Substitutions in an antibody Fv against a RelE/ParE family toxin

The target was a type II toxin-antitoxin system RelE/ParE family toxin from Actinomycetes.

Target sequence: MSYKFTLALSALAGMQGLPGDALSALAARVADLTEEPWDAELIRPDRRDLRQTTFGGYGVVHFVVDDEAEAITITKVLWAG

Starting Fv, numbered sequentially along each chain: VH: QVQLQQPGAELVQPGTSVRLSCKASGYNFTNSPLHWVKQRPGQGLEWIGEIYPIDDKTNYNEKFKTKATLTVDKSSSTAYMQLSSLTSEDSAVYYCTRITQGRKPKSYWGQGTLVTVSA VL: DIQMTQSPASLSASVGETVTITCRASGNIDNWLAWYQQKQGKSPQLLVYNAKNLADGVPSRFSGSESGTQYSLKINSLQPEDFGSYYCQHLYTSPYTFGSGTKLELK

In silico complex, binder last:
């Protein structure tokens, strides 16, 4: 069963101005995360729900996992390309 | 169905290196971390480390940081562990394993590779 | 690093008895704990996840519980197929260490 996702305002801010390839890679990676959200790396050891992973070779996405709601919230999008 | 395929045995000489393989199928290999575990005969399980194939990030148990090197080949969905400077203490069964988390996690284990280091 | 102290190291019991195996974590692991059974010559198999939940196909005579940083696996009405080795593993943060194991022998 897939988790739902939402985009926080901070993530939307980071998505402004991204090239189309970056947005496509982000969309693909988020779709994969909804299937297995806990497979991503920890951001810091004191918050197991705060995760990060990469997309598109140059991007990092941060998100929060909520098992009770079966949802992830994308909180940050960074792109170095 | 998820499968992790490992060779059954490796016979090696002390002081050499060996590279163990773990061929994955039935899941998205690139997106999922894979773990390695050691079990000496008649003894318990020791966590060696994990690798995230998407970006090659590794985390090691400090005990194994200079002994083991984890790599992946994403195109063949194969994980590798190289064991260096082999001694008799390295004779063991080595497992690759995928452990999912969340509300209903699954645990998948290879059959293990028996490494025998003989004089 | 979080260490798992597992006890007892070995245990002998008769069919029909109830046994309990414990693991104590050296720090908070927030119930991110698994129990495995390993039968002779086989890979480990998941019994319990998230401290208290039975994996699919595991008989209801198995149960997991927790109190603070101490975790227990209980086997009610022991059957001949239950003997083997049992391990806990925390899945809280790397390194994901195992307990030292409990060998359960049928008396």
């Amino acid at each position: 069963m897939s988790y739902k996702f939402t985009l926080a305002l901070s993530a939307l801010a980071g998505m402004q101005g991204l090239p189309g390839d970056a947005l496509s890679a982000l969309a693909a990676r988020v779709a994969d995360l909804t299937e297995e959200p806990w497979d991503a790396e920890l951001i810091r050891p004191d918050r197991r729900d705060l995760r990060q992973t990469t997309f598109g070779g140059y991007g990092v996405v941060h998100f929060v996992v909520d098992d009770e709601a079966e949802a992830i919230t994308i909180t940050k999008v960074l792109w170095a390309g | 169905q998820v499968q992790l395929q490992q060779p059954g045995a490796e016979l090696v000489q002390p002081g050499t290196s060996v590279r163990l393989s773990c061929k994955a199928s039935g899941y998205n290999f690139t997106n999922s971390p894979l773990h390695w575990v050691k079990q000496r005969p008649g003894q318990g399980l020791e966590w060696i480390g994990e690798i995230y194939p998407i970006d090659d990030k590794t985390n090691y148990n400090e005990k194994f940081k200079t002994k083991a090197t984890l790599t992946v080949d994403k195109s063949s969905s194969t994980a590798y562990m190289q064991l260096s400077s082999l001694t008799s203490e390295d004779s063991a069964v080595y497992y690759c394993t995928r452990i999912t988390q969340g509300r209903k996690p699954k645990s998948y284990w290879g059959q293990g590779t028996l490494v025998t280091v003989s004089a | 690093d979080i260490q798992m102290t597992q006890s007892p190291a070995s245990l002998s019991a008769s069919v029909g008895e109830t046994v309990t195996i414990t693991c104590r974590a050296s720090g908070n692991i927030d119930n991110w704990l698994a129990w495995y059974q390993q039968k002779q010559g086989k890979s480990p198999q998941l019994l319990v996840y998230n401290a208290k939940n039975l994996a699919d196909g595991v008989p209801s005579r198995f149960s997991g519980s927790e109190s603070g940083t101490q975790y227990s696996l209980k086997i009610n009405s022991l059957q001949p197929e239950d003997f083997g080795s049992y391990y806990c593993q925390h899945l809280y943060t790397s390194p994901y260490t195992f307990g030292s194991g409990t060998k359960l022998e049928l008396k």

All structures and binding outcomes described here were computed, and none was measured experimentally.

Trial 1. VL p.Ser94Pro replaced a CDR-L3 serine that had no consistent contact with the target. Predicted engagement of the target intensified, and the variant became the best design so far. The proline rested against Leu42, in a target loop. Elsewhere, VH Tyr52 gained contact with target Ala40 and a hydrogen bond to its backbone, and VL Trp32 reached target Asp67. A nonpolar ring probably suited the leucine better than a hydroxyl had, and it may also have steadied CDR-L3.

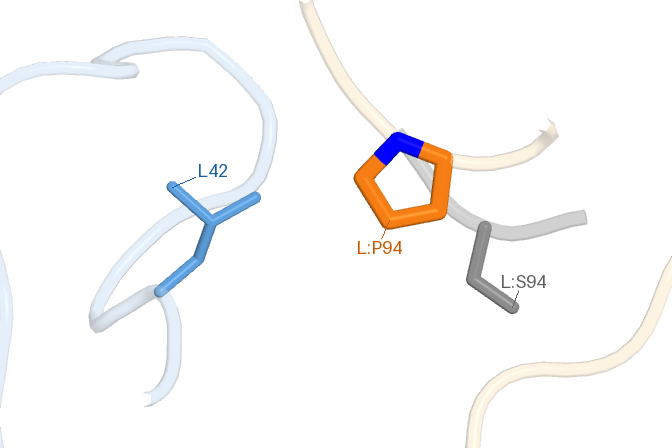
VL p.Ser94Pro beside target Leu42, with the old side chain in gray, the new one in orange and target residues in blue. Throughout, dashed lines are the polar contacts of just the one model drawn; the description keeps to bonds found in a majority of the models.

Trial 2. VH p.Tyr52Ile changed the CDR-H2 tyrosine that lay against target Ala40 and Glu41 and hydrogen-bonded to the Ala40 backbone. The model indicated that the target would be held far more weakly, and the substitution was dropped. Isoleucine kept only the Glu41 contact, while VL Trp32 lost target Asp67 and VL Thr93 lost target Arg48. Shorter and lacking a hydroxyl, isoleucine apparently could not supply the tyrosine's combination of packing and hydrogen bonding.

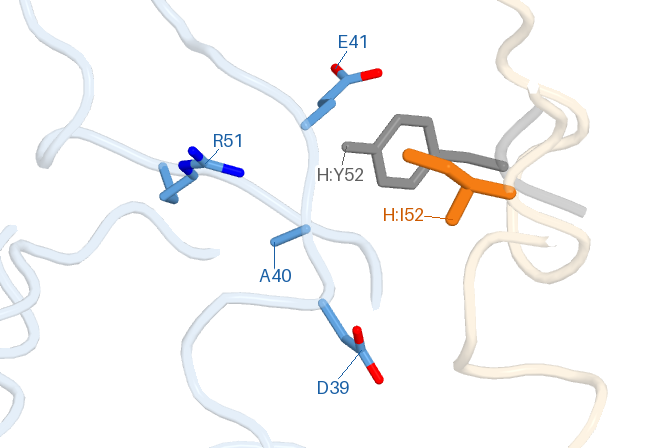
VH p.Tyr52Ile with target Asp39, Ala40, Glu41 and Arg51.

Trial 3. VH p.Arg103Tyr altered a CDR-H3 arginine that leaned on Glu70, in a target strand, and formed a salt bridge with it. Predicted affinity fell sharply, so the arginine stayed. The variant could not be placed reliably on the target, leaving no new contacts to interpret. Tyrosine is large and can hydrogen-bond, but it is neutral, and losing the charge pair was the likely cause.

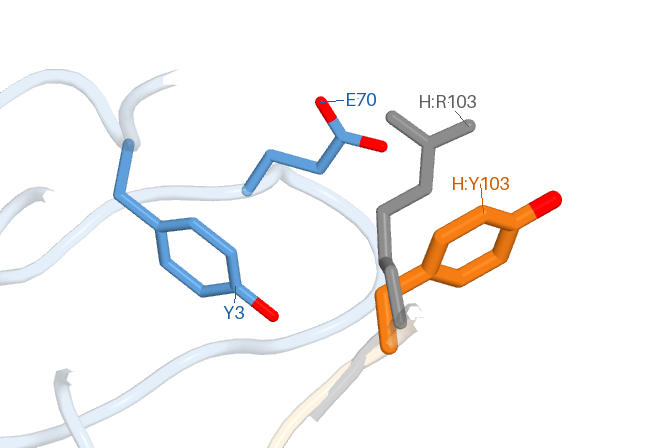
VH p.Arg103Tyr, superimposed on the earlier design's pose, with target Tyr3 and Glu70.

Trial 4. VH p.Gly102Asn added a side chain at a CDR-H3 position that only grazed target Tyr3, Trp38 and Asp67. This form was predicted to perform better than the best design so far and took its place, carrying VL Pro94 along. The asparagine hydrogen-bonded to target Glu36. VH Arg98 also gained a salt bridge to Glu36, and the backbone of VH Gln101 hydrogen-bonded to target Trp38. An amide is a good donor for a carboxylate, and replacing a flexible glycine may have helped settle the surrounding loop.

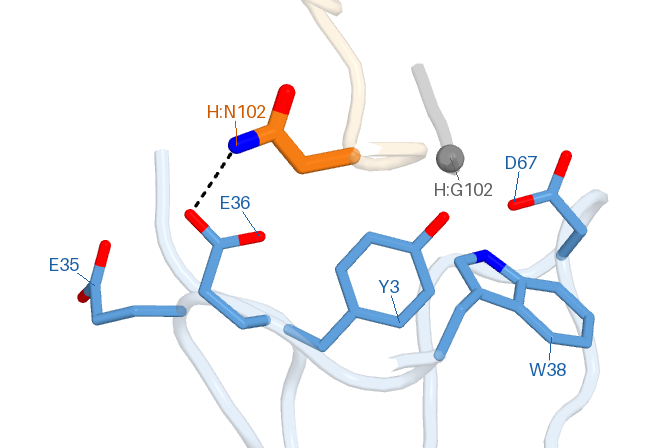
VH p.Gly102Asn with target Tyr3, Glu35, Glu36, Trp38 and Asp67.

Trial 5. VH p.Arg98Tyr replaced the CDR-H3 arginine that now formed salt bridges with both Glu36 and Asp39 of the target. Modelled engagement waned, and the variant was set aside. The tyrosine only brushed the two acids, and the contacts of VL Trp32 with target Asp67 and VL Thr93 with target Arg48 disappeared. A neutral ring seemed a poor replacement for a positive group serving two carboxylates.

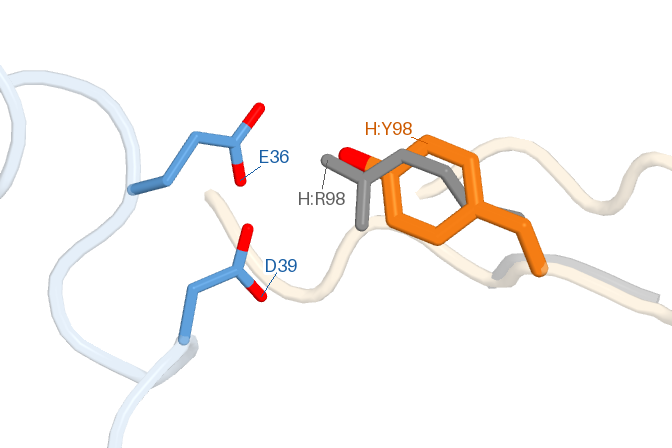
VH p.Arg98Tyr with target Glu36 and Asp39.

Trial 6. VH p.Arg98Ile put a branched hydrocarbon in place of the same arginine, the partner of target Glu36 and Asp39. The target was expected to be held far more weakly, and the substitution was not adopted. No dependable binding arrangement emerged. Both replacements removed the charge, but isoleucine also lacked tyrosine's reach and polar tip, which might explain its larger penalty.

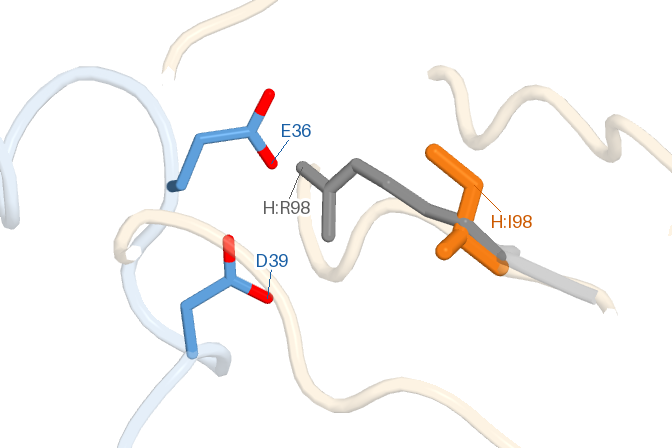
VH p.Arg98Ile, superimposed on the earlier design's pose, with target Glu36 and Asp39.

Trial 7. VH p.Ser32Pro changed a CDR-H1 serine that hydrogen-bonded to target Asp39. Predicted affinity decreased, and the serine was retained. Proline touched Asp39 without the hydrogen bond. New contacts joined VH Ile54 to target Arg29, VH Asp55 to target Thr54, and VL Thr93 to target Pro45. However, VH Pro33 lost Asp39, VH Thr100 lost target Glu36, and the salt bridge from VH Arg98 to Glu36 broke. Proline has no hydrogen-bond donor, and the scattered gains apparently did not make up for disturbing this acidic loop's partners.

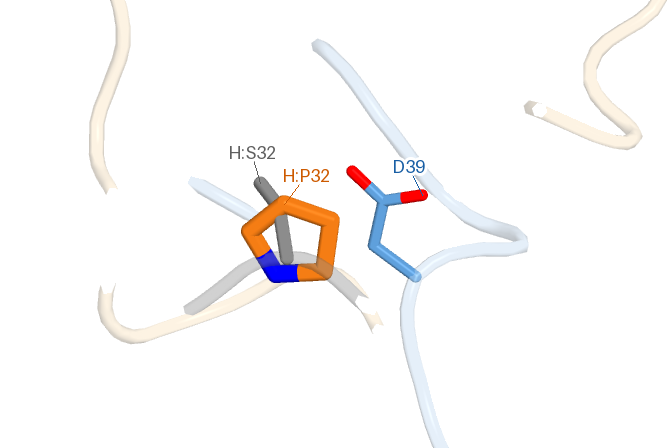
VH p.Ser32Pro with target Asp39.

Trial 8. VL p.Thr93Leu replaced a CDR-L3 threonine that sat against target Leu42 and Arg48. In the prediction, this form outperformed the best design so far, so it was carried forward along with VL Pro94 and VH Asn102. Leucine kept both contacts and added target Asp46, although the hydrogen bond from the VH Gln101 backbone to target Trp38 was lost. The longer nonpolar side chain probably covered more of Leu42 and of the hydrocarbon portions of the charged loop residues.

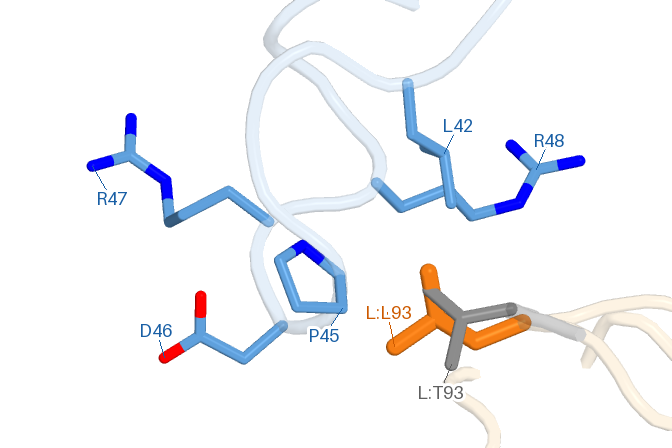
VL p.Thr93Leu with target Leu42, Pro45, Asp46, Arg47 and Arg48.

Trial 9. VH p.Arg98Tyr was applied to the design containing VL Leu93, where the arginine still bridged target Glu36 and Asp39. Computed engagement weakened, and the best design so far stood. Tyrosine again made only glancing contact with the acids. This time no contacts were lost elsewhere, which pointed to the missing salt bridges as the main cost.

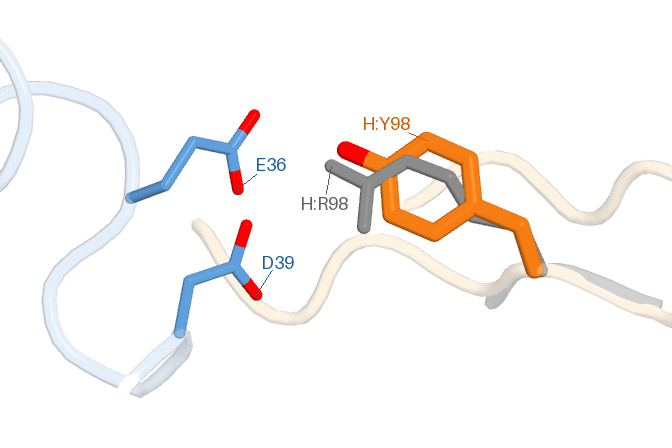
VH p.Arg98Tyr with target Glu36 and Asp39.

Trial 10. VH p.Ile54Pro changed a CDR-H2 isoleucine that only skimmed target Arg29, Glu41, Thr53 and Thr54. The predicted hold on the target became much weaker, and the variant was discarded. Proline kept just a faint contact with Thr54. The loss of such light contacts did not explain so large a drop. Proline's restricted backbone may have distorted the loop that also carried VH Tyr52.

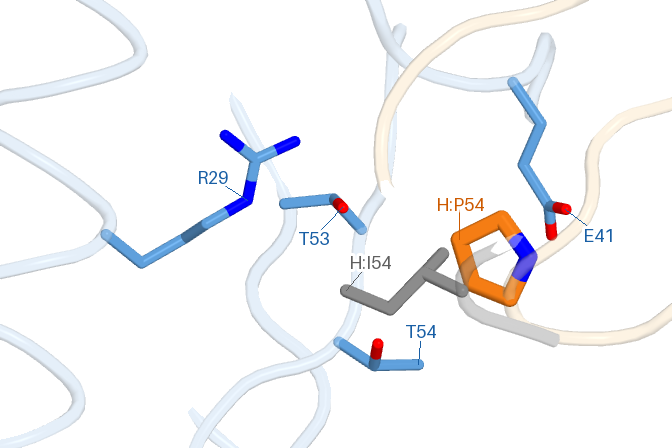
VH p.Ile54Pro with target Arg29, Glu41, Thr53 and Thr54.

Trial 11. VH p.Tyr52Trp enlarged the aromatic residue that contacted target Ala40 and Glu41 and hydrogen-bonded to the Ala40 backbone. Expected affinity decreased greatly, so the tyrosine remained. Tryptophan lay against target Asp39, Ala40 and Glu41 but lacked the hydrogen bond. VH Ile54 gained firmer contact with target Thr54, while VH Pro33 lost Asp39. Both isoleucine and tryptophan had given up the bond to Ala40, suggesting that it mattered more than the amount of surface covered.

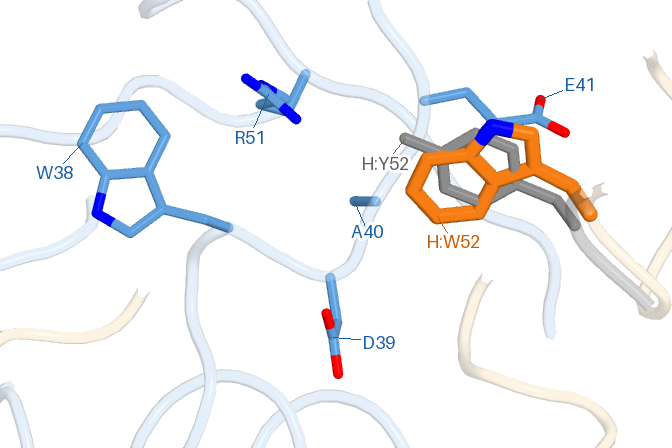
VH p.Tyr52Trp with target Trp38, Asp39, Ala40, Glu41 and Arg51.

Trial 12. VH p.Pro33Asn replaced a CDR-H1 proline resting against target Asp39. The variant was predicted to perform about on a par with the best design so far and did not displace it. The asparagine's backbone hydrogen-bonded to Asp39, VH Tyr52 also reached Asp39, and the VH Gln101 backbone bonded to target Glu36 and Trp38. In exchange, VH Ser32 lost its hydrogen bond to Asp39 and VH Arg98 its salt bridge to Glu36. The gains and losses seemed to cancel.

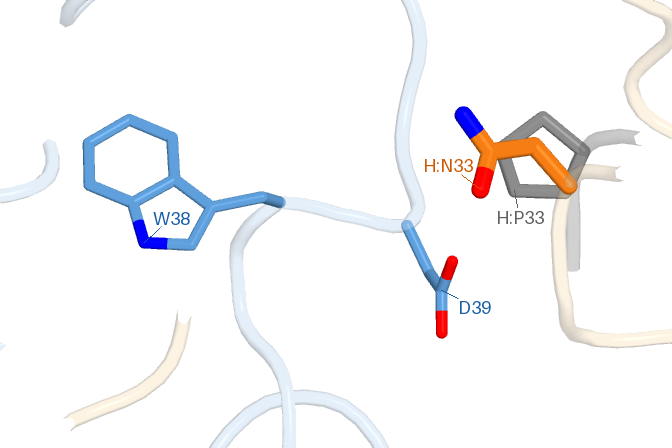
VH p.Pro33Asn with target Trp38 and Asp39.

Trial 13. VH p.Asn31Ile changed a CDR-H1 asparagine that met a target helix, touching Arg29 and hydrogen-bonding to Asp32. Predicted engagement waned markedly, and the substitution was left out. Isoleucine contacted both residues but made no hydrogen bond. VH Ile54 gained firmer contact with target Arg29 and the VH Gln101 backbone bonded to target Trp38, evidently without compensating. Covering a carboxylate with hydrocarbon while removing its bonding partner was probably costly.

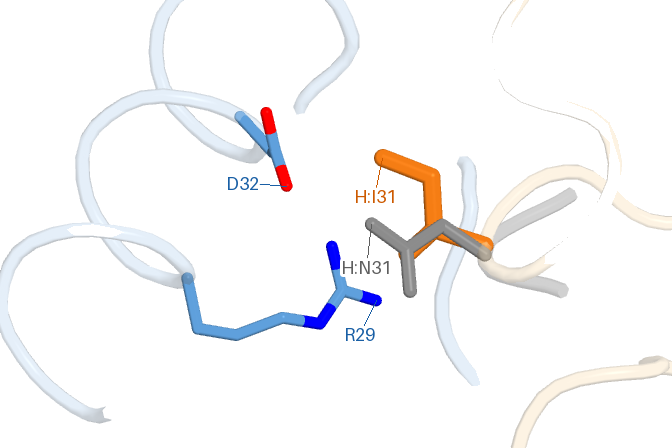
VH p.Asn31Ile with target Arg29 and Asp32.

Trial 14. VH p.Ile54Val took one carbon from the CDR-H2 side chain that lightly touched target Arg29, Glu41, Thr53 and Thr54. The target was modelled as being held about equally tightly, and the isoleucine was kept. Valine still brushed Glu41, Thr53 and Thr54. The extra carbon appeared to contribute little, consistent with proline's earlier penalty having come from backbone geometry.

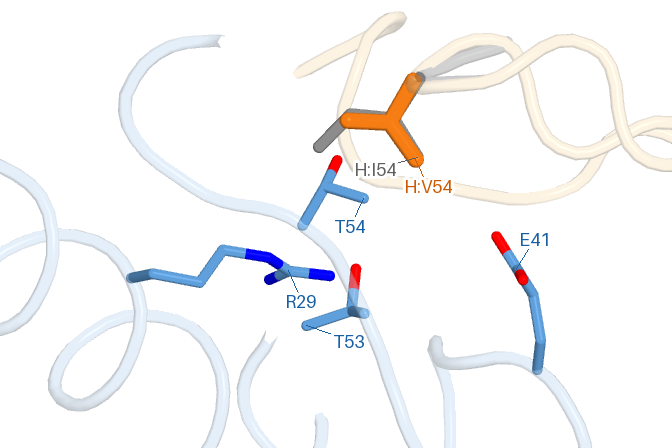
VH p.Ile54Val with target Arg29, Glu41, Thr53 and Thr54.

Trial 15. VH p.Arg103Leu put a nonpolar side chain in place of the CDR-H3 arginine paired with target Glu70. Computed affinity dropped steeply, and the best design so far was unchanged. The model found no trustworthy placement for the variant. Leucine could mimic part of arginine's hydrocarbon stem but not its charged end, so packing alone seemed insufficient here.

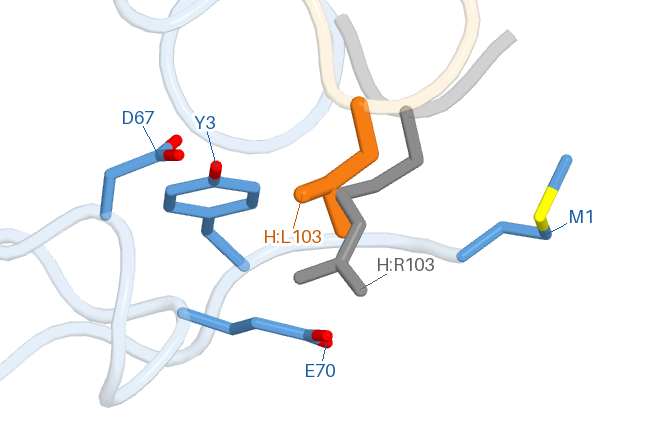
VH p.Arg103Leu, superimposed on the earlier design's pose, with target Met1, Tyr3, Asp67 and Glu70.

Trial 16. VH p.Arg103Pro introduced a rigid ring at the same position, in place of the arginine salt-bridged to target Glu70. This form was predicted to perform far worse than the best design so far and was not kept. Its position on the target was too uncertain to assign contacts. Proline may have strained CDR-H3, but tyrosine and leucine had also fared very poorly, making the missing positive charge the simplest shared explanation.

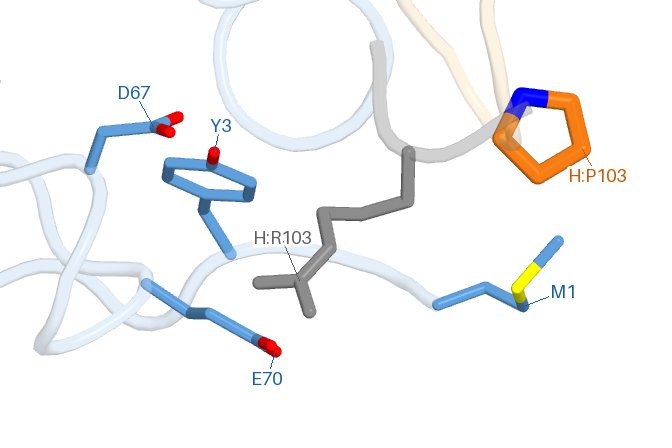
VH p.Arg103Pro, superimposed on the earlier design's pose, with target Met1, Tyr3, Asp67 and Glu70.

The best design overall came from trial 8 and carried VH p.Gly102Asn + VL p.Thr93Leu + VL p.Ser94Pro. It was predicted to bind far better than the starting Fv, and its interface was modelled with confidence.

Final sequence: VH: QVQLQQPGAELVQPGTSVRLSCKASGYNFTNSPLHWVKQRPGQGLEWIGEIYPIDDKTNYNEKFKTKATLTVDKSSSTAYMQLSSLTSEDSAVYYCTRITQNRKPKSYWGQGTLVTVSA VL: DIQMTQSPASLSASVGETVTITCRASGNIDNWLAWYQQKQGKSPQLLVYNAKNLADGVPSRFSGSESGTQYSLKINSLQPEDFGSYYCQHLYLPPYTFGSGTKLELK

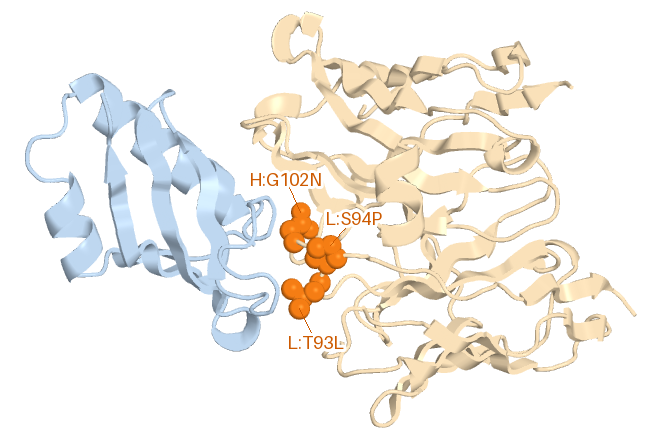
The whole final complex, with the target in pale blue, the binder in pale orange and the side chains that differ from the start as orange spheres.

The predictions favored a binder that met the target's acidic residues with positive charges and hydrogen-bond donors. That meant arginine at VH 98 for target Glu36 and Asp39, arginine at VH 103 for target Glu70, and small polar side chains at VH Asn31, Ser32 and Asn102 for target Asp32, Asp39 and Glu36, respectively. At VH 52 they favored tyrosine, with its bond to the target Ala40 backbone. Around target Leu42 they favored nonpolar packing from VL Leu93 and Pro94. Target Trp38 and Arg48 were held by VH Gln101 and VL Trp32, with the backbones of VL Leu91 and Tyr92 also bonding to Arg48, although none of these positions was varied.

Asparagine at VH 33 and valine at VH 54 were tolerated without predicted gain. The changes to avoid, according to the predictions, were neutral replacements for either arginine, proline at VH 32 or 54, and trading a hydrogen bond for nonpolar contact at VH 31 or 52, even when the new side chain touched as many target residues or more.